The starting design is a 95-residue minibinder that rests its first and third helices against the target, the protein with UniProt accession Q9YDZ1. Every structure and binding outcome described here is a computational prediction, not a measurement.

Target sequence: MVQGLPGEFEDYLYRVIASLYRYAERLVVVDYPSSPTRRSIDLIVSLPGSRVVLIKAIYDASLISKKEVEELSAVANSLGVSAVIIAERMGREDLLTGVVYDRYGVNMVNLETFENFVSGREEVYVTRYKDIYTVSISSEKLREKRLEKGLSLGHLAYMLKTSRKSIYEYERGVMSPSVEKAEKLVDILGEEILEPIDILTSPRKPVSKRDFDKPEEALVGEKLLELGFKVSHAKRTVVDLVAGRSGEEGVGSRIMIVVKRSREGRERMMSRIMKGVKMGSILSSSLYAVVNREEKSLIKDIDYTKTIVKDVREFINDVSRGRVEENEE

Starting design: SPEELREAIERIYEAIMIVLEAFELEEQGRLEEAMEKYREAVRILEEVLKELEKVLPRIDSEEERKAVERVIEFLREAIEIYLEFVEELEKQLGE

Predicted complex (target, then binder):
Amino acid sequence: MVQGLPGEFEDYLYRVIASLYRYAERLVVVDYPSSPTRRSIDLIVSLPGSRVVLIKAIYDASLISKKEVEELSAVANSLGVSAVIIAERMGREDLLTGVVYDRYGVNMVNLETFENFVSGREEVYVTRYKDIYTVSISSEKLREKRLEKGLSLGHLAYMLKTSRKSIYEYERGVMSPSVEKAEKLVDILGEEILEPIDILTSPRKPVSKRDFDKPEEALVGEKLLELGFKVSHAKRTVVDLVAGRSGEEGVGSRIMIVVKRSREGRERMMSRIMKGVKMGSILSSSLYAVVNREEKSLIKDIDYTKTIVKDVREFINDVSRGRVEENEE
Amino acid sequence: SPEELREAIERIYEAIMIVLEAFELEEQGRLEEAMEKYREAVRILEEVLKELEKVLPRIDSEEERKAVERVIEFLREAIEIYLEFVEELEKQLGE
């Protein structure tokens, strides 16, 4: 089925939701902006083991742009969580089950692969980069098993019909074998040399100091950077700014911010606040709403115990003194 | 030109850092110093705005023109906001 009509985008998203409902401890749908091709994040799931994953779900991954994927990656990196793209196709090519693909630096798998991984039914060992399929192996165990068998680099290279240099590079982790070479290695050295791929690794992206839309957002972002947060300015999701900082046990402070936009009406601002609260809930993060002083009274009637409303000066002063308020459920 | 836009953005960052310094001075009760910092930031932004407005008519590329227009809009909003900070301090010091 070709995903090119509005209803067809939502059909695939619902397939992904229905599939993941059984395995997720929590699941939040991110439906902002309303256009699926303009959103960087479609789902957030909490998996057993306190693993939070930001998901872009789209049937044909050729329809997402670099900008959406880079924002997904940056947001995940700043929050210290994982990101993945779930898709069935890339242009004219169907994604194979059991294979990890790359889309602008984010792991991409089909739904069946993701299901098998999170359920523990199957591990993933194969990566596709450009036109080459390679198998993930443990460099350490490869070397150990070769030495246990009394094989030199040259002898193993001969058996695989490859170069001594290739075996050396496998053992240093510089290169991964093709599927054909990996099958021969397993036949000789055993399955212990295989290393499962963790498709839920956190992507890395440098935070840009020049990625700002609004003066208030710029002030907030720069101050959080000064305080040691990783900061991302978002344009294609519910919140305008996310920030994260590592804690002792690898889980640190997370801050999500909706900044009042010029000419934004009360209803639209409140809608973003409500959606941001849901996003923050699954991330164990409070939502801040940065508004001007006059607008604080317009939104204080809302019974949002998990939203902290500040003007920009109040916010800056609070974070400078270490007074970042968090609500827990 | 791309170089002129890059220089403008660097000046904007300078002004942002000055405003953050003003916030800290204000928190310490050093209101006259904070007000001078806000005014310094505004002067920087006004200079950048004037320079970009002179460059805008000479830009041939539609994409570059839109990028400069977005920065001009940012500058106008920032100047307005920072002047509000000055006005607030003027009221406090005038009392």

The target residues at this site are all numbered above 200, which sets them apart from the binder's. On binder helix 1, Ile16, Val19, Leu20 and Phe23 gather around the target's Leu219, while Glu26 and Glu27 form salt bridges with Arg313 and Arg321, respectively. On helix 3, Phe74 lies against the target loop from Phe212 to Lys214 and the start of the following helix, where Glu77, Ala78 and Ile81 also meet Pro215.

## Design 1: Phe74Asn and Ile81Asn

With Phe74Asn and Ile81Asn, the design is expected to be a weaker binder than the start. Phe74 spans Phe212 through Pro215 and reaches Ala218, whereas Asn74 touches Lys214 and hydrogen-bonds to Ser262 and the Asp213 backbone. Asn81 likewise trades packing against Pro215 and Glu216 for a hydrogen bond to Glu216. The new polar bonds apparently do not repay the lost nonpolar contact, though the two replacements cannot be judged separately. The start remains the working design.

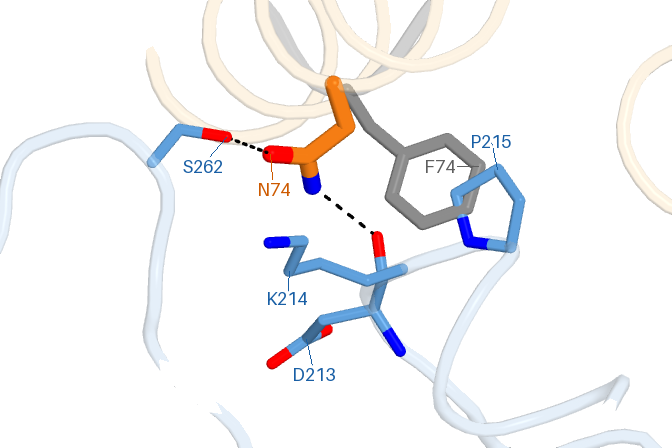
Phe74Asn near target Asp213, Lys214, Pro215 and Ser262, with the old binder laid onto the new pose; the old side chain is gray, the new one orange and target residues blue. The close-ups each come from a single predicted structure, whose polar contacts are dashed; the text counts only contacts that most of the models share.

## Design 2: Ile9Tyr and Phe74Met

Ile9Tyr and Phe74Met together are predicted to impair binding severely. Ile9 has no lasting target contact, while Phe74 has a broad one, so exchanging its flat ring for a flexible chain is the likelier cause. The new complex cannot be modelled reliably enough to check this, and neither replacement is kept.

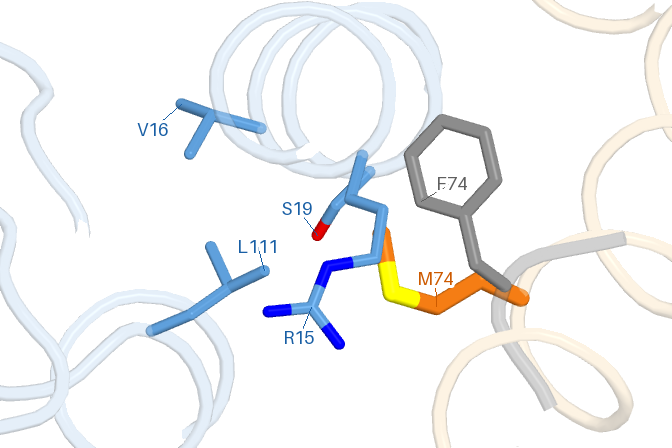
Phe74Met, with the old binder laid onto the new pose and target Arg15, Val16, Ser19 and Leu111 drawn.

## Design 3: Met17Arg and Glu27Met

The pair Met17Arg and Glu27Met is expected to enhance affinity. Met27 gives up a hydrogen bond to Asn317 and the salt bridge with Arg321, and instead lies against Asn317 and Ser320. Met17 only grazes Glu222, and Arg17 sits near the similarly charged Arg210, normally an unfavorable arrangement. The new packing may help, but the contacts do not clearly explain the gain. Both replacements enter the working design.

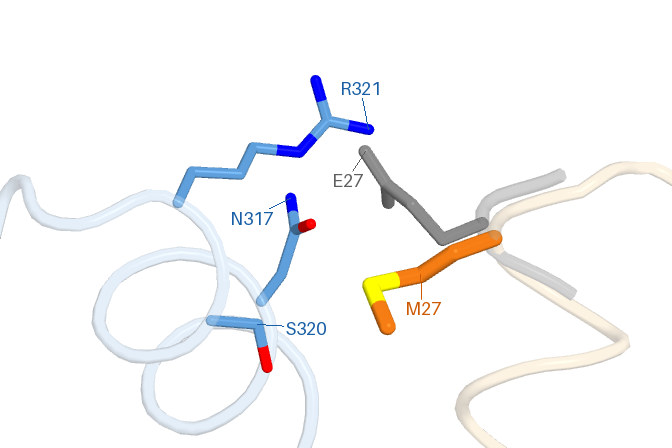
Glu27Met beside target Asn317, Ser320 and Arg321.

## Design 4: Glu26Tyr, Glu77Val and Tyr82Leu

Combining Glu26Tyr, Glu77Val and Tyr82Leu gives a design that scores far below the working design. Beforehand, Glu26 pairs with Arg313, Glu77 pairs with Lys214, and Tyr82 touches Leu219. Afterward, the binder's placement is too uncertain to read contacts from. Removing acids that face positive target residues plausibly contributes, as may the loss of the ring at 82. All three are discarded.

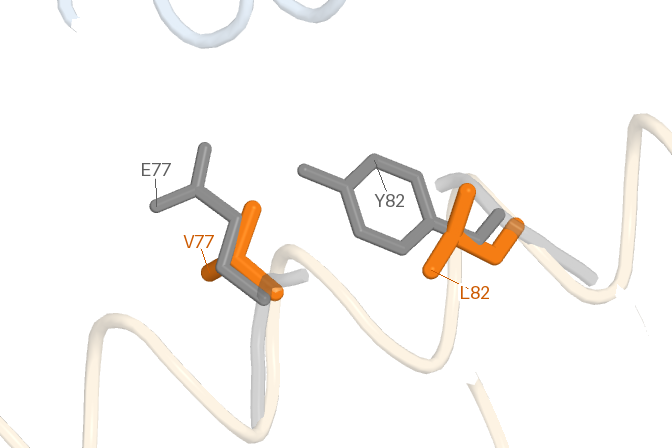
Glu77Val and Tyr82Leu, with the old binder laid onto the new pose and no target residue near enough to draw.

## Design 5: Ile9Trp, Met27Asp and Ile81Leu

Ile9Trp, Met27Asp and Ile81Leu are together predicted to improve binding. Asp27 replaces methionine's packing with a renewed salt bridge to Arg321. Leu81 covers Pro215 and Glu216, where Ile81 in the working design meets only Pro215, perhaps because leucine branches farther from the backbone. Trp9, like Ile9, merely brushes Phe212. Positions 27 and 81 look the likelier contributors, though neither is tested alone, and all three replacements carry forward.

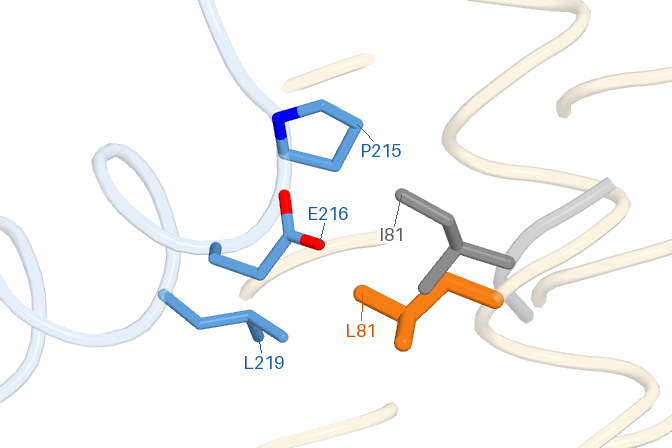
Ile81Leu with target Pro215, Glu216 and Leu219.

## Design 6: Trp9Phe, Leu20Met and Asp27Glu

With Trp9Phe, Leu20Met and Asp27Glu, predicted affinity is about unchanged. Met20 keeps leucine's contacts with Leu219, Glu222 and Lys223 and reaches Glu226 in place of Ile316, suggesting that another nonpolar chain can serve here. Phe9 makes no lasting contact, and Glu27 only skims Arg323 and Val324, without the bridge to Arg321. Tyr82 meanwhile regains contact with Leu219, so gains and losses may cancel. The working design stays.

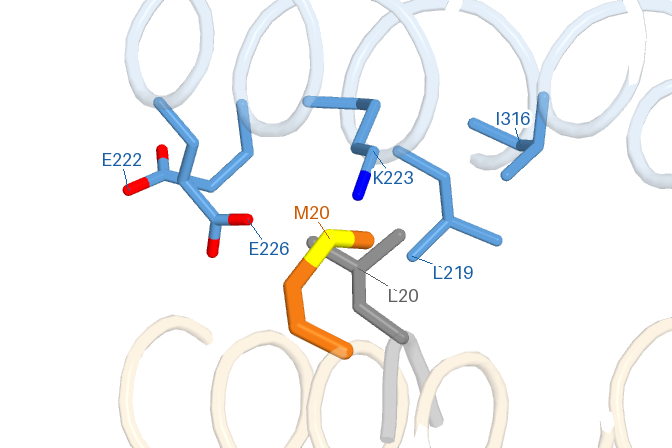
Leu20Met among target Leu219, Glu222, Lys223, Glu226 and Ile316.

## Design 7: Phe23Gln, Asp27Tyr and Glu77Ile

The set Phe23Gln, Asp27Tyr and Glu77Ile is expected to reduce affinity sharply. It removes the Phe23 ring from Val312, Arg313 and Ile316, along with the acids that pair with Arg321 and Lys214. No dependable arrangement of the complex emerges, so lost packing and lost charge pairing are only likely explanations. None of the replacements is retained.

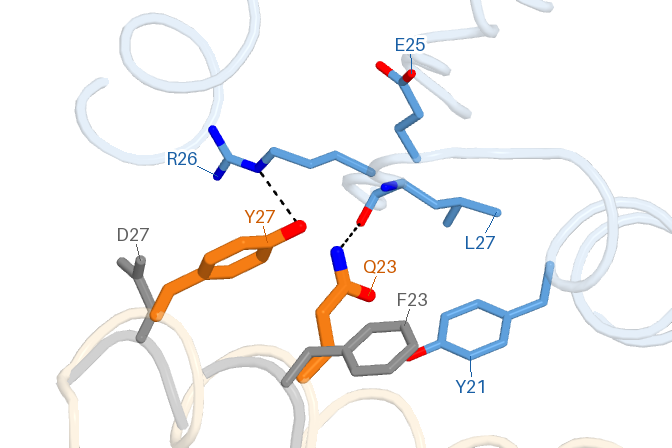
Phe23Gln and Asp27Tyr, with the old binder laid onto the new pose and target Tyr21, Glu25, Arg26 and Leu27 drawn.

## Design 8: Phe74Gln and Phe85Trp

A design carrying Phe74Gln and Phe85Trp is expected to be a much weaker binder. Gln74 hydrogen-bonds to the Phe212 backbone and touches Phe212 and Asp213, but abandons Lys214, Pro215 and Ala218. Glu77 also leaves Pro215. Trp85 keeps the contact with Leu219 and adds Val312 and Arg313, a reminder that added contacts need not mean a better design. Uncovering Pro215 may be the main cost, although the bulkier tryptophan could share the blame. Both replacements are dropped.

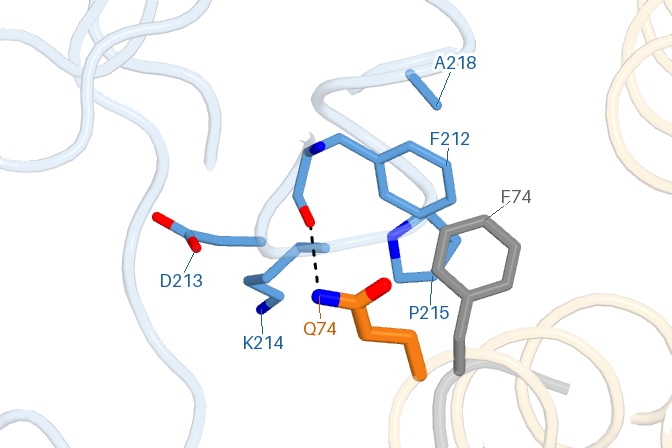
Phe74Gln with target Phe212, Asp213, Lys214, Pro215 and Ala218.

## Design 9: Trp9Met, Glu21Arg and Asp27Glu

With Trp9Met, Glu21Arg and Asp27Glu, the design scores slightly above the working design. Glu27, one carbon longer than aspartate, holds the salt bridge with Arg321 and also hydrogen-bonds to Asn317. Neither Met9 nor Arg21 consistently touches the target. The extra reach could explain the small gain, but the same replacement makes neither bond in design 6, so its effect seems to depend on context. All three are adopted.

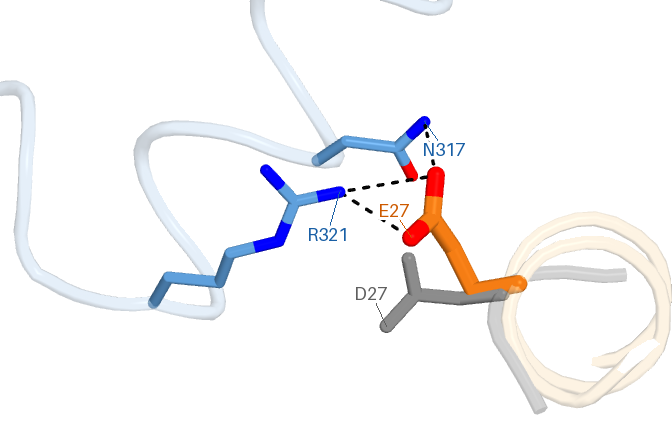
Asp27Glu facing target Asn317 and Arg321.

## Design 10: Leu93Arg

Leu93Arg alone leaves predicted binding essentially where it was. Neither side chain engages the target from this spot near the end of helix 3, which probably explains the tolerance. Some helix 1 contacts shift around Lys209 and Arg210 with no net effect, and the working design keeps Leu93.

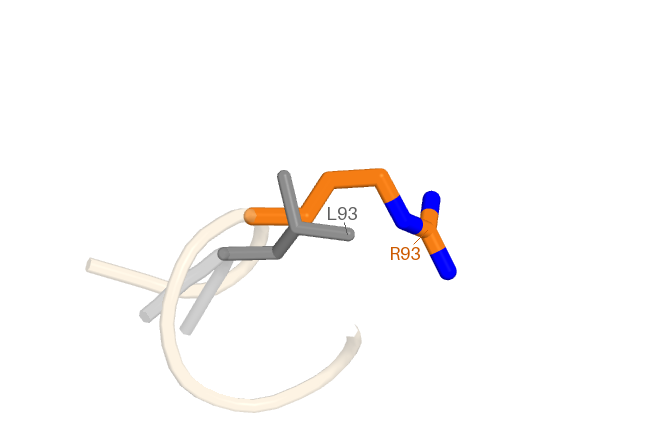
Leu93Arg, with no target residue close enough to draw.

## Design 11: Met9Phe, Arg21Glu and Arg70Glu

Met9Phe, Arg21Glu and Arg70Glu yield a design that scores about level with the working design. None of these positions holds a stable target contact before or after, which may be why even two charge reversals matter so little. Glu77 gains a salt bridge with Lys214 without evident benefit. The replacements are not carried forward.

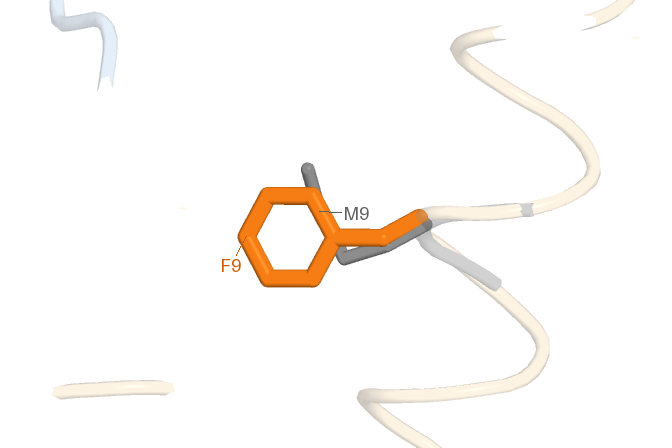
Met9Phe, with no target residue in drawing range.

## Design 12: Leu25Arg, Ala67Tyr and Leu93Arg

Introducing Leu25Arg, Ala67Tyr and Leu93Arg is expected to have little effect on affinity. Old and new side chains alike lack a regular partner on the target. Elsewhere, Arg17 gains a salt bridge with Glu222 while Glu24 loses one with Lys223, shifts that may offset each other. The working design is unchanged.

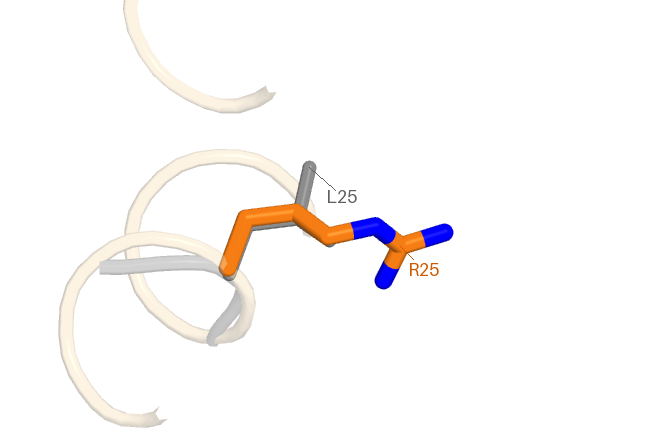
Leu25Arg, with no target residue near enough to show.

## Design 13: Phe74Tyr

Phe74Tyr is predicted neither to improve nor to impair binding appreciably. Tyrosine preserves phenylalanine's contacts with Asp213, Lys214, Pro215 and Ala218 and adds Phe212. Because this replacement comes alone, it suggests that the shared aromatic ring does the work and the hydroxyl is simply tolerated. Phe74 stays in the working design.

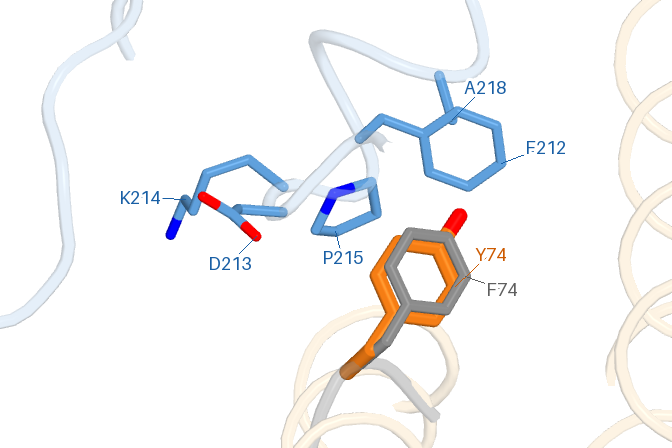
Phe74Tyr against target Phe212, Asp213, Lys214, Pro215 and Ala218.

## Design 14: Leu20Lys and Phe74Ile

Leu20Lys with Phe74Ile is expected to reduce affinity greatly. Leu20 nestles among Leu219, Glu222, Lys223 and Ile316, where lysine would bring a charge into a partly nonpolar patch beside another lysine. Branched isoleucine is also unlikely to cover the surface that the Phe74 ring does. Either could be responsible, but the modelled placement is too doubtful to show new contacts. Neither replacement is kept.

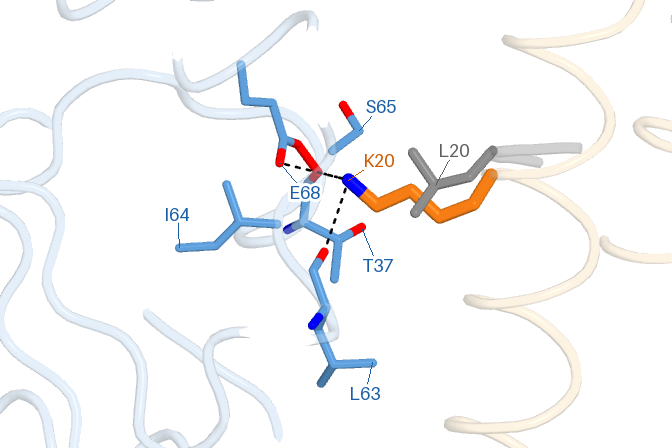
Leu20Lys, with the old binder laid onto the new pose and target Thr37, Leu63, Ile64, Ser65 and Glu68 drawn.

## What the predictions favor

The best design overall is design 9: SPEELREAMERIYEAIRIVLRAFELEEQGRLEEAMEKYREAVRILEEVLKELEKVLPRIDSEEERKAVERVIEFLREAIELYLEFVEELEKQLGE

It differs from the start by Ile9Met, Met17Arg, Glu21Arg and Ile81Leu, with position 27 back at glutamate. Its interface is modelled with confidence, and it is expected to be a much stronger binder than the start, although its contacts account for that gain only in part.

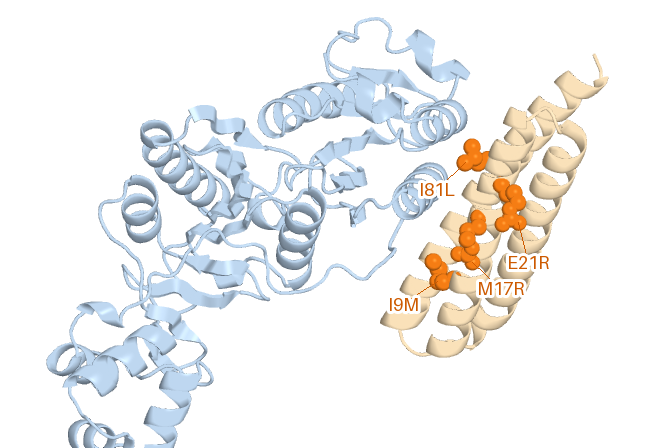
The whole final complex, with the target pale blue, the binder pale orange and side chains that differ from the start as orange spheres.

The predictions favor a binder that covers the target's Pro215 and Leu219 with nonpolar side chains. Around Pro215, that means an aromatic ring at binder position 74, phenylalanine or tyrosine, supported by Ala78 and Leu81. Around Leu219 and Ile316, it means Ile16, Val19, Phe23, Phe85 and leucine or perhaps methionine at 20. Tyr13 extends the interface to Arg210, and acids at 24, 26, 27 and 88 meet the target's Lys223, Arg313 and Arg321, though methionine also appears acceptable at 27. Binder positions 9, 21, 25, 67, 70 and 93 seem to allow variety.

Designs fare worse when they put a nonaromatic residue at 74, make 20, 23 or 81 polar, or remove the acid at 77 together with one at 26 or 27. Each of these cautions comes from combined replacements, so the predictions support preserving the nonpolar center and its acidic rim as a whole.